Scientist: The target is a DUF739 family protein: MSFDYSKLLGRIIEKYGSQQEFAKAMSLSEKILSEKLNSKAYWKQKDIDKAVELLDIDREKIGIYFFNKKVQKV

The starting binder is a nanobody, numbered sequentially along its chain: QVQLQESGGGLVQAGGSLRLSCTASGRTLKGYHMGWFRQAPGKEREFVATVSASGGKLDYADSVKGRFTISRDNAKNTVYLQMNSLKPEDTAVYYCAAYNIGPLDPGRGQTYWGQGTQVTVSS

Predicted structure:
Amino acid sequence: MSFDYSKLLGRIIEKYGSQQEFAKAMSLSEKILSEKLNSKAYWKQKDIDKAVELLDIDREKIGIYFFNKKVQKV
Amino acid sequence: QVQLQESGGGLVQAGGSLRLSCTASGRTLKGYHMGWFRQAPGKEREFVATVSASGGKLDYADSVKGRFTISRDNAKNTVYLQMNSLKPEDTAVYYCAAYNIGPLDPGRGQTYWGQGTQVTVSS
């Protein structure tokens, strides 16, 4: 199961200007953040909680940022 | 190295339309998500619209959905924002951004910003 993080990436760029700045705020390496955004590593509950706080995401909108399943057409 | 230049901003009356363009030089936009963001005086930067690297996925802020349309033309290395039914609250500097998720190049710049173009909507 993989998720589409394009909207999350857009929010990261909106609030932090780059993945690099957001990785610093998350205390993650750029590699680890990139792996999470590419569905090569999991988002732990604590990582989501920290990201939501840092990105000022309303609780009701967590689903659209972190749980947006990729559409499998055909 | 990607250099982005926005154009098409200006003054328009409420209810009017503008079309913004963002042209890249230095590298092709192929492989990049493209987005429009805006910032009004005294406010934080706000997401407006994005189009995926493939061109198949579009996303809009709720405040502009139904009024704005993003598109891209990779052959011209350009992304557009068609803005219809403009409101005074759309007044801002509009920035184009190119960004991607690069899994294994932590020193490479993955986000590029334009200098911005002013849009002013009079009531």

Every structure here, and every verdict on binding, is computed rather than measured.

Is changing the binder's lysine 57 to arginine, tyrosine 99 to tryptophan and asparagine 100 to aspartate likely to harm binding?

Colleague: Yes, the predicted harm is large. In the starting binder, CDR2's Lys57 forms a salt bridge with target Asp4. In CDR3, Tyr99 rests against target Leu9, Gly10 and Ile13, and Asn100 makes a backbone hydrogen bond to target Gln19. The variant has no reliable pose. Tryptophan may be too bulky, but any of the changes could be responsible.

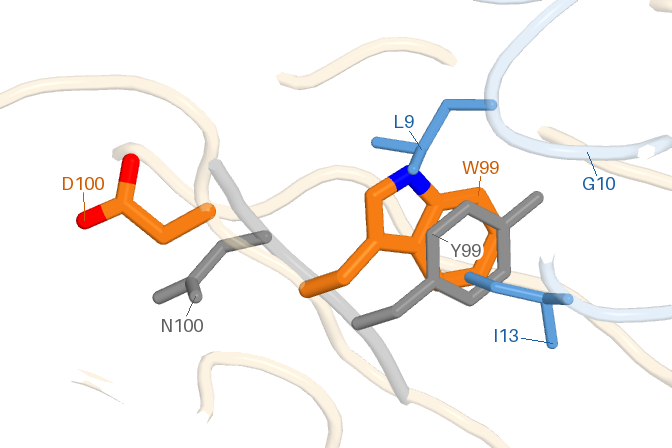
Tyrosine 99 to tryptophan and asparagine 100 to aspartate near target Leu9, Gly10 and Ile13, with old side chains gray, new ones orange and target residues blue. Here and below, any dashes link polar atoms that lie close in one sampled model; some don't hold up in repeat predictions, and the text doesn't count them.

Scientist: What would you anticipate from lysine 57 to serine, tyrosine 99 to phenylalanine and isoleucine 101 to threonine?

Colleague: Essentially no change in predicted binding. Phe99 keeps tyrosine's contacts without the hydroxyl. Ile101 lies against target Leu9, Leu37 and Asn38, whereas Thr101 keeps Leu37 and hydrogen-bonds to Ser34 and Asn38. Ser57 gives up the salt bridge, so gains and losses may cancel. The starting design remains the current lead.

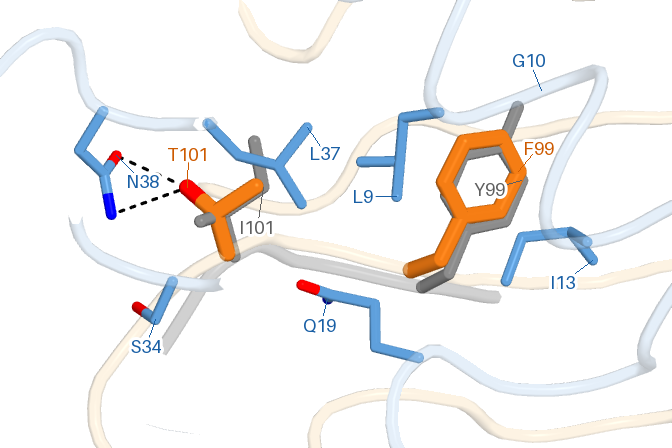
Isoleucine 101 to threonine and tyrosine 99 to phenylalanine, with target Leu9, Ile13, Ser34, Leu37 and Asn38.

Scientist: Would a variant with lysine 57 to serine, isoleucine 101 to threonine and proline 106 to glycine bind less well than the current lead?

Colleague: No, it is predicted to bind about as well, and is not kept. Thr101 again hydrogen-bonds to target Ser34 and Asn38, while Ser57 only grazes target Asp4 and Ser6. Neither residue at CDR3 position 106 makes a lasting contact.

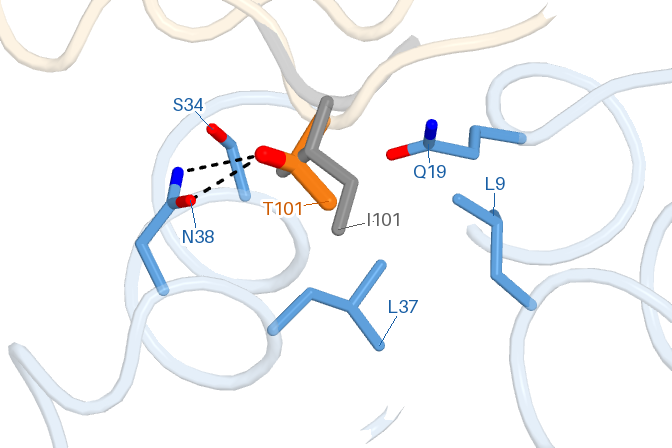
Isoleucine 101 to threonine beside target Ser34, Leu37 and Asn38.

Scientist: True or false: tyrosine 99 to leucine, asparagine 100 to valine and proline 103 to arginine together strengthen binding.

Colleague: False; predicted binding gets much weaker, and no dependable pose emerges. Leucine may cover target Leu9, Gly10 and Ile13 less well than a flat ring. But valine and arginine could also reshape CDR3, where Pro103 only brushes target Ser34 in the current lead.

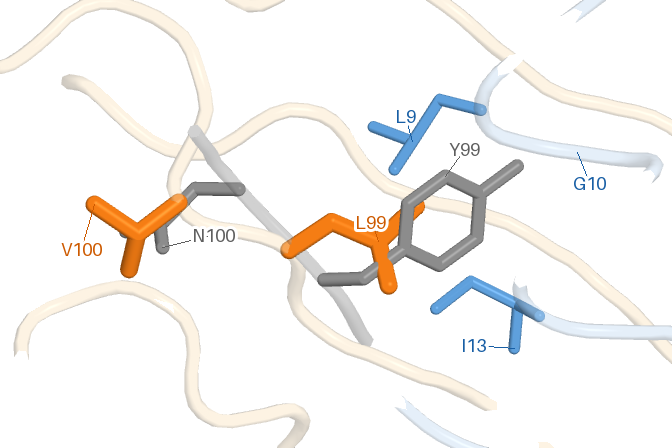
Tyrosine 99 to leucine and asparagine 100 to valine near target Leu9, Gly10 and Ile13.

Scientist: Is tyrosine 99 to glutamate, with proline 106 to asparagine and threonine 111 to leucine, an improvement or a regression?

Colleague: A large predicted regression, with the binder's placement uncertain. Glutamate would put a charge against the nonpolar patch that Tyr99 covers, which is probably costly. Leucine also enlarges CDR3 position 111, where threonine fits against target Ile13 and Ser18. Pro106 has no stable contact to lose.

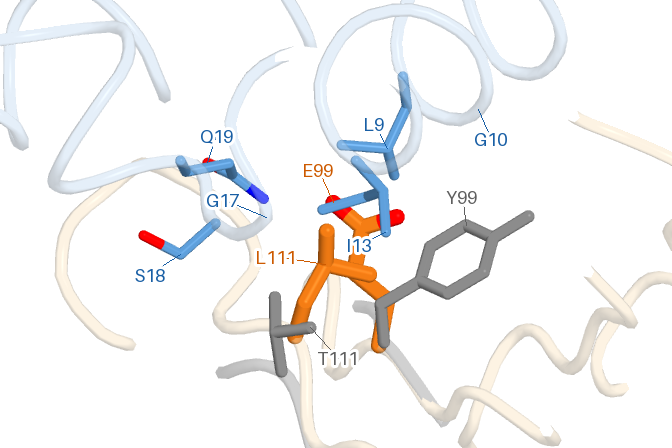
Tyrosine 99 to glutamate and threonine 111 to leucine, laid onto the earlier pose near target Leu9, Ile13 and Ser18.

Scientist: Could tyrosine 99 to phenylalanine, isoleucine 101 to threonine and proline 103 to serine give a tighter hold?

Colleague: Yes, a tighter hold is predicted, and this becomes the current lead. Phe99 preserves the nonpolar contacts. Thr101 seems suited to its mixed surroundings, with a methyl group for target Leu37 and hydrogen bonds to target Ser34 and Asn38. Ser103 merely skims Asn38. The same changes at 99 and 101 came out even alongside Ser57, so retaining Lys57 or replacing Pro103 may make the difference.

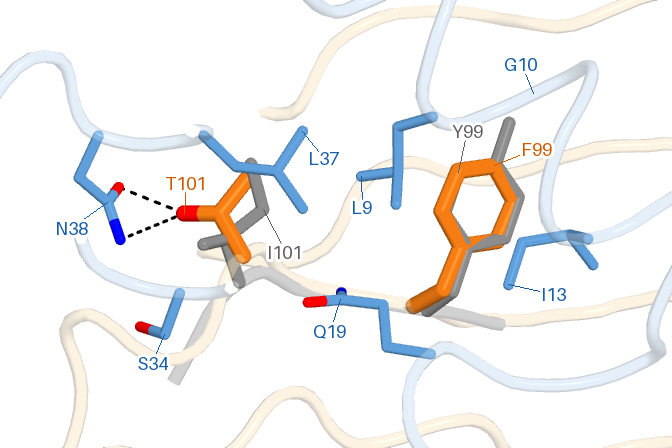
Isoleucine 101 to threonine and tyrosine 99 to phenylalanine, with target Leu9, Ile13, Ser34, Leu37 and Asn38.

Scientist: Are phenylalanine 99 to leucine, serine 103 to alanine and glycine 109 to glutamate likely to be harmful?

Colleague: Yes, likely very harmful, and the prediction settles on no clear pose. The binder again loses its ring against target Leu9 and Ile13. Ser103 and Gly109 have only glancing contacts, with target Asn38 and Gln19 respectively, though glutamate could crowd the space glycine leaves in CDR3.

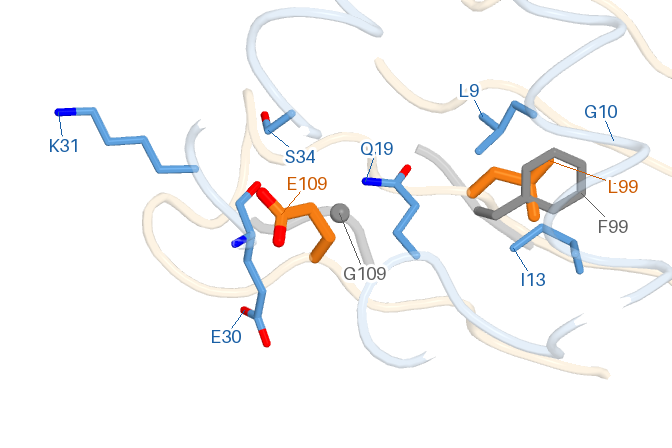
Phenylalanine 99 to leucine and glycine 109 to glutamate near target Leu9, Ile13 and Gln19.

Scientist: What outcome would you anticipate for serine 103 to aspartate, arginine 108 to glutamate and glycine 109 to alanine?

Colleague: A steep predicted decline, without a trustworthy pose. In the current lead, CDR3's Arg108 lies against target Glu30 and forms a salt bridge with it. Glutamate there could turn attraction into repulsion, and Asp103 adds more negative charge nearby. Alanine's effect near target Gln19 cannot be separated out.

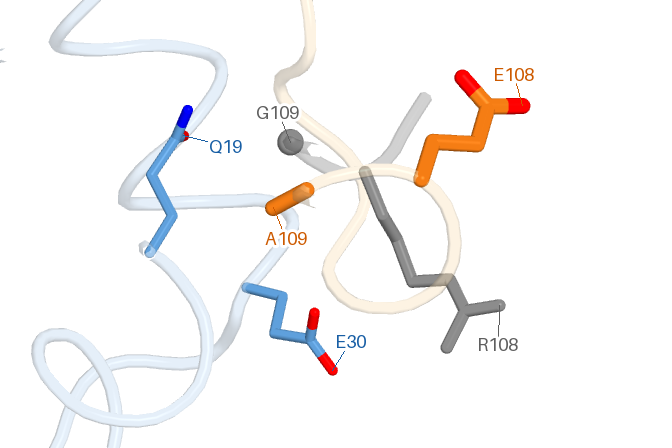
Arginine 108 to glutamate and glycine 109 to alanine, laid onto the earlier pose near target Gln19 and Glu30.

Scientist: Would lysine 57 to threonine, serine 103 to tyrosine and glycine 109 to proline bind less well than the current lead?

Colleague: Yes, less well in the prediction. Thr57 replaces the salt bridge to target Asp4 with a hydrogen bond. Tyr103 reaches target Glu30 and Lys31, while the binder's Arg108 no longer nestles against Glu30. Pro109 makes no lasting contact, and neighboring Gln110 meets target Gln19. The new contacts don't explain the decline; proline may strain the loop.

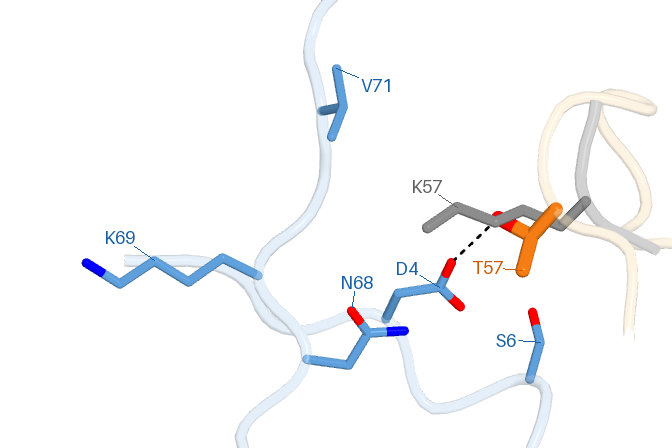
Lysine 57 to threonine near target Asp4 and Ser6.

Scientist: True or false: lysine 57 to serine, aspartate 59 to asparagine and glycine 109 to alanine strengthen binding.

Colleague: True, predicted binding improves, and all three carry forward. In CDR2, salt bridges give way to hydrogen bonds. Ser57 bonds to target Asp4, while Asn59 bonds to target Ser6 and stays against Lys7, formerly aspartate's charged partner. Ala109 now sits against target Gln19. Elsewhere, the binder's Thr101 gains contact with Leu9 and Pro106 with Lys31, while Asn100 loses its bond to Gln19, Arg108 its close fit with Glu30, and Thr111 its contact with Ile13. No single change can claim the gain.

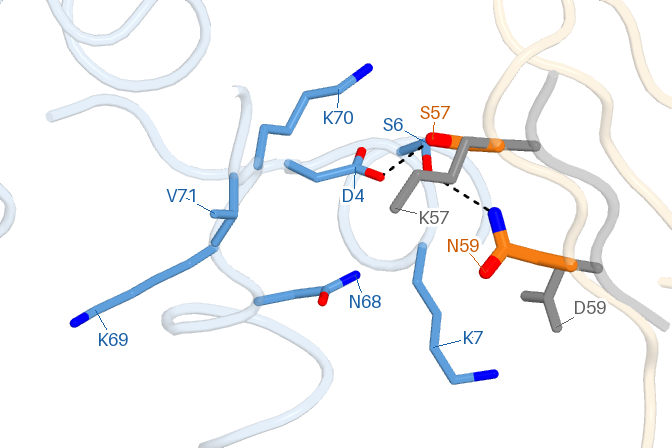
Aspartate 59 to asparagine and lysine 57 to serine beside target Asp4, Ser6 and Lys7.

Scientist: Is phenylalanine 99 to leucine, with glycine 107 to serine and threonine 111 to leucine, an improvement or a regression?

Colleague: A severe predicted regression, with no convincing pose. Leucine again displaces the ring from target Leu9 and Ile13. The other changes may contribute, since CDR3's Gly107 passes close to target Glu30, Lys31 and Ser34, and Thr111 rests on target Ser18, where a larger side chain may not fit.

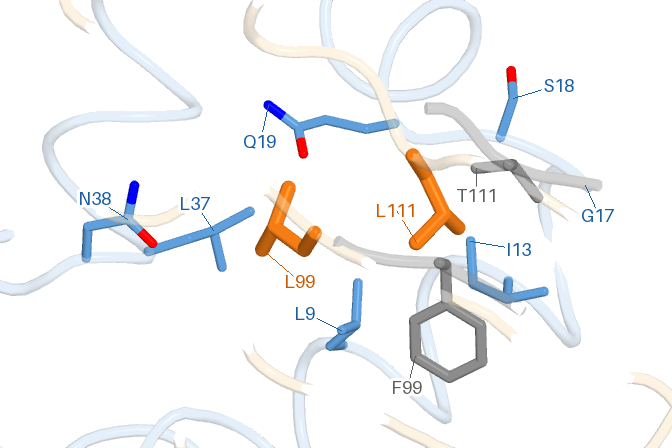
Threonine 111 to leucine and phenylalanine 99 to leucine near target Leu9, Ile13 and Ser18.

Scientist: Could threonine 50 to isoleucine, asparagine 59 to tyrosine and proline 106 to tyrosine tighten the hold?

Colleague: No, a looser hold is predicted. CDR2 actually gains contacts: Ile50 presses against target Ser6, and Tyr59 spreads over target Asp4, Ser6, Lys7 and Asn68, hydrogen-bonding to Asp4 and Asn68. Arg108 also regains its salt bridge with target Glu30. But Tyr106 loses proline's contact with target Lys31, framework Trp113 lets go of target Gly17, and Thr111 leaves target Ser18. Extra bulk on one side may lift the other.

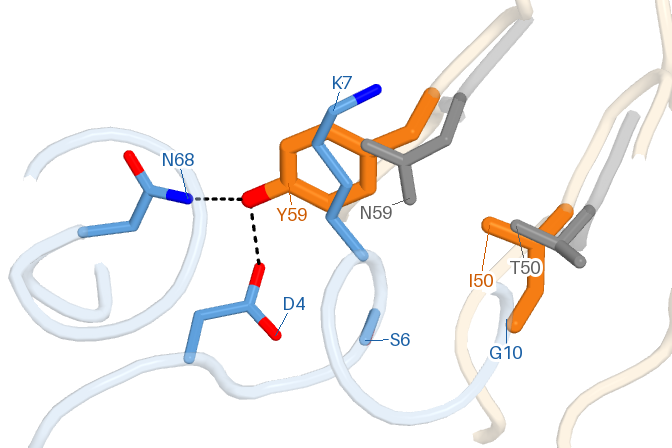
Asparagine 59 to tyrosine and threonine 50 to isoleucine near target Asp4, Ser6, Lys7 and Asn68.

Scientist: Are aspartate 105 to threonine, proline 106 to glycine and glutamine 110 to glutamate likely to be harmful?

Colleague: No, likely beneficial, and this variant becomes the current lead. Direct contacts don't explain it. CDR3 positions 105 and 110 have no stable target contact before or after, and Gly106 only brushes target Lys31. Thr101 gains a backbone hydrogen bond to target Gln19 while Gly102 loses one to target Ser34, so the loop may settle differently.

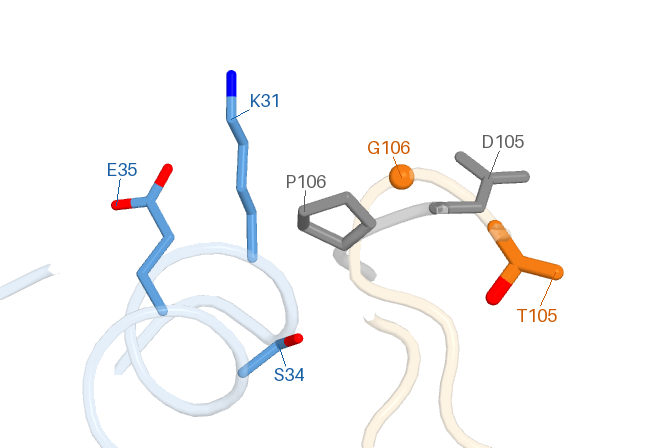
Proline 106 to glycine and aspartate 105 to threonine near target Lys31, Ser34 and Glu35.

Scientist: What would you anticipate from asparagine 59 to leucine, phenylalanine 99 to asparagine and arginine 108 to glycine?

Colleague: A sharp predicted decline, leaving the pose unresolved. Leucine's side chain cannot reproduce Asn59's hydrogen bond to target Ser6, and a small polar Asn99 probably suits target Leu9 and Ile13 poorly. Arg108 only skims target Glu30 in the current lead, so little direct contact is at stake there.

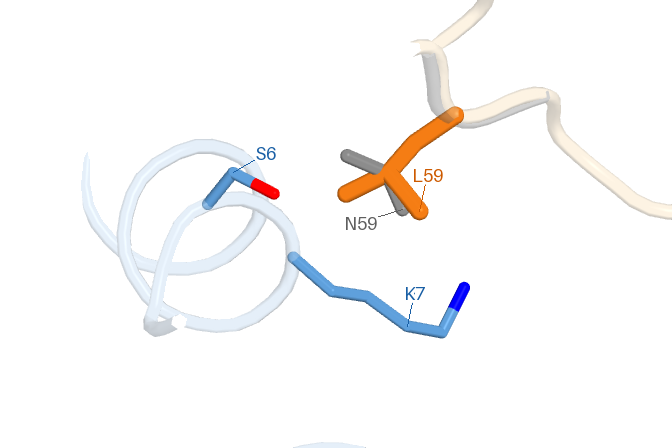
Asparagine 59 to leucine, laid onto the earlier pose beside target Ser6 and Lys7.

Scientist: Would histidine 33 to valine, phenylalanine 99 to valine and threonine 101 to glutamine bind less well than the current lead?

Colleague: Yes, far less well by prediction. Val33 in CDR1 still touches target Leu9, and Val99 still meets Leu9 and Ile13, though these smaller side chains probably cover less. Gln101 keeps backbone bonds to target Ser34 and Asn38 but loses threonine's bond to Gln19 and its side-chain bond to Asn38. Despite new contacts around target Ser6 and Gly10, framework Glu44 loses its salt bridge to target Lys15, and Arg45 its bond to target Glu14.

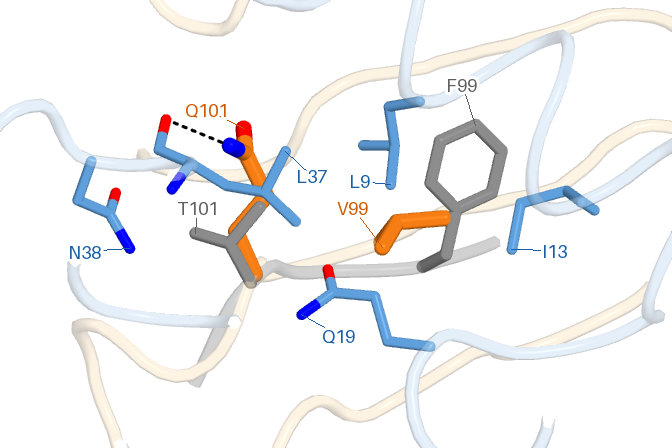
Threonine 101 to glutamine and phenylalanine 99 to valine, with target Leu9, Ile13, Gln19, Leu37 and Asn38.

Scientist: True or false: serine 57 to glycine, phenylalanine 99 to valine and asparagine 100 to arginine strengthen binding.

Colleague: False; predicted binding gets much weaker. Gly57 drops the hydrogen bond to target Asp4. Arg100 makes a backbone bond to target Gln19, and Gly102 replaces Thr101 in making one to target Asn38. Val99 again reaches target Leu9 and Ile13, which suggests that touching them is no substitute for covering them with a ring.

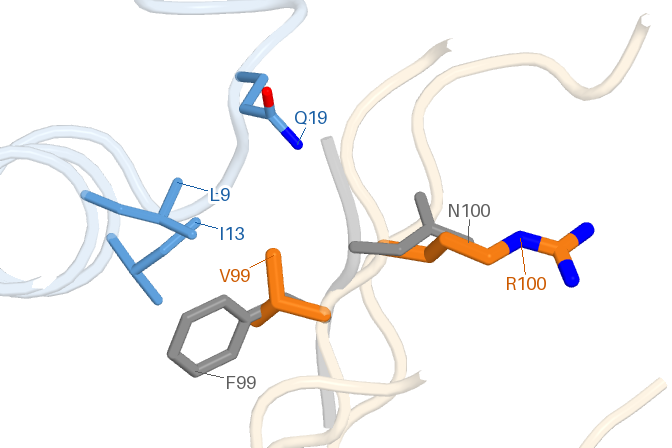
Phenylalanine 99 to valine and asparagine 100 to arginine near target Leu9, Ile13 and Gln19.

Scientist: Which design comes out best overall?

Colleague: The current lead, which carries Ser57, Asn59, Phe99, Thr101, Ser103, Thr105, Gly106, Ala109 and Glu110. It is predicted to bind far better than the start, with a confidently modelled interface: QVQLQESGGGLVQAGGSLRLSCTASGRTLKGYHMGWFRQAPGKEREFVATVSASGGSLNYADSVKGRFTISRDNAKNTVYLQMNSLKPEDTAVYYCAAFNTGSLTGGRAETYWGQGTQVTVSS

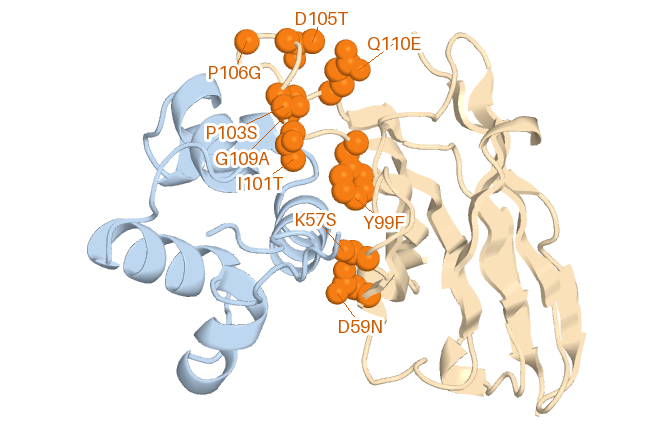
The final complex, with the target pale blue, the binder pale orange and side chains that differ from the start as orange spheres.

Scientist: What does this target want from a binder?

Colleague: The predictions favor phenylalanine or tyrosine at binder position 99, against target Leu9 and Ile13, with His33 also meeting Leu9. Every other residue tried at 99 came with a large predicted loss, though always alongside other changes. At 101 they favor threonine, compact and polar, touching target Leu9 and Leu37 and hydrogen-bonding to Gln19, Ser34 and Asn38. The best design also has small polar residues at 57 and 59 for target Asp4, Ser6 and Lys7, and small ones at 109 and 111 against target Gln19 and Ser18.

The framework carries much of the modelled interface and is worth preserving. Its aromatic Phe37, Phe47 and Trp113 cover target Ile13, Glu14 and Gly17, Arg45 bonds to the target backbone, and Glu44 pairs with target Lys15. The predictions caution against a negative charge facing target Glu30, and against added bulk that wins local contacts while loosening this framework grip.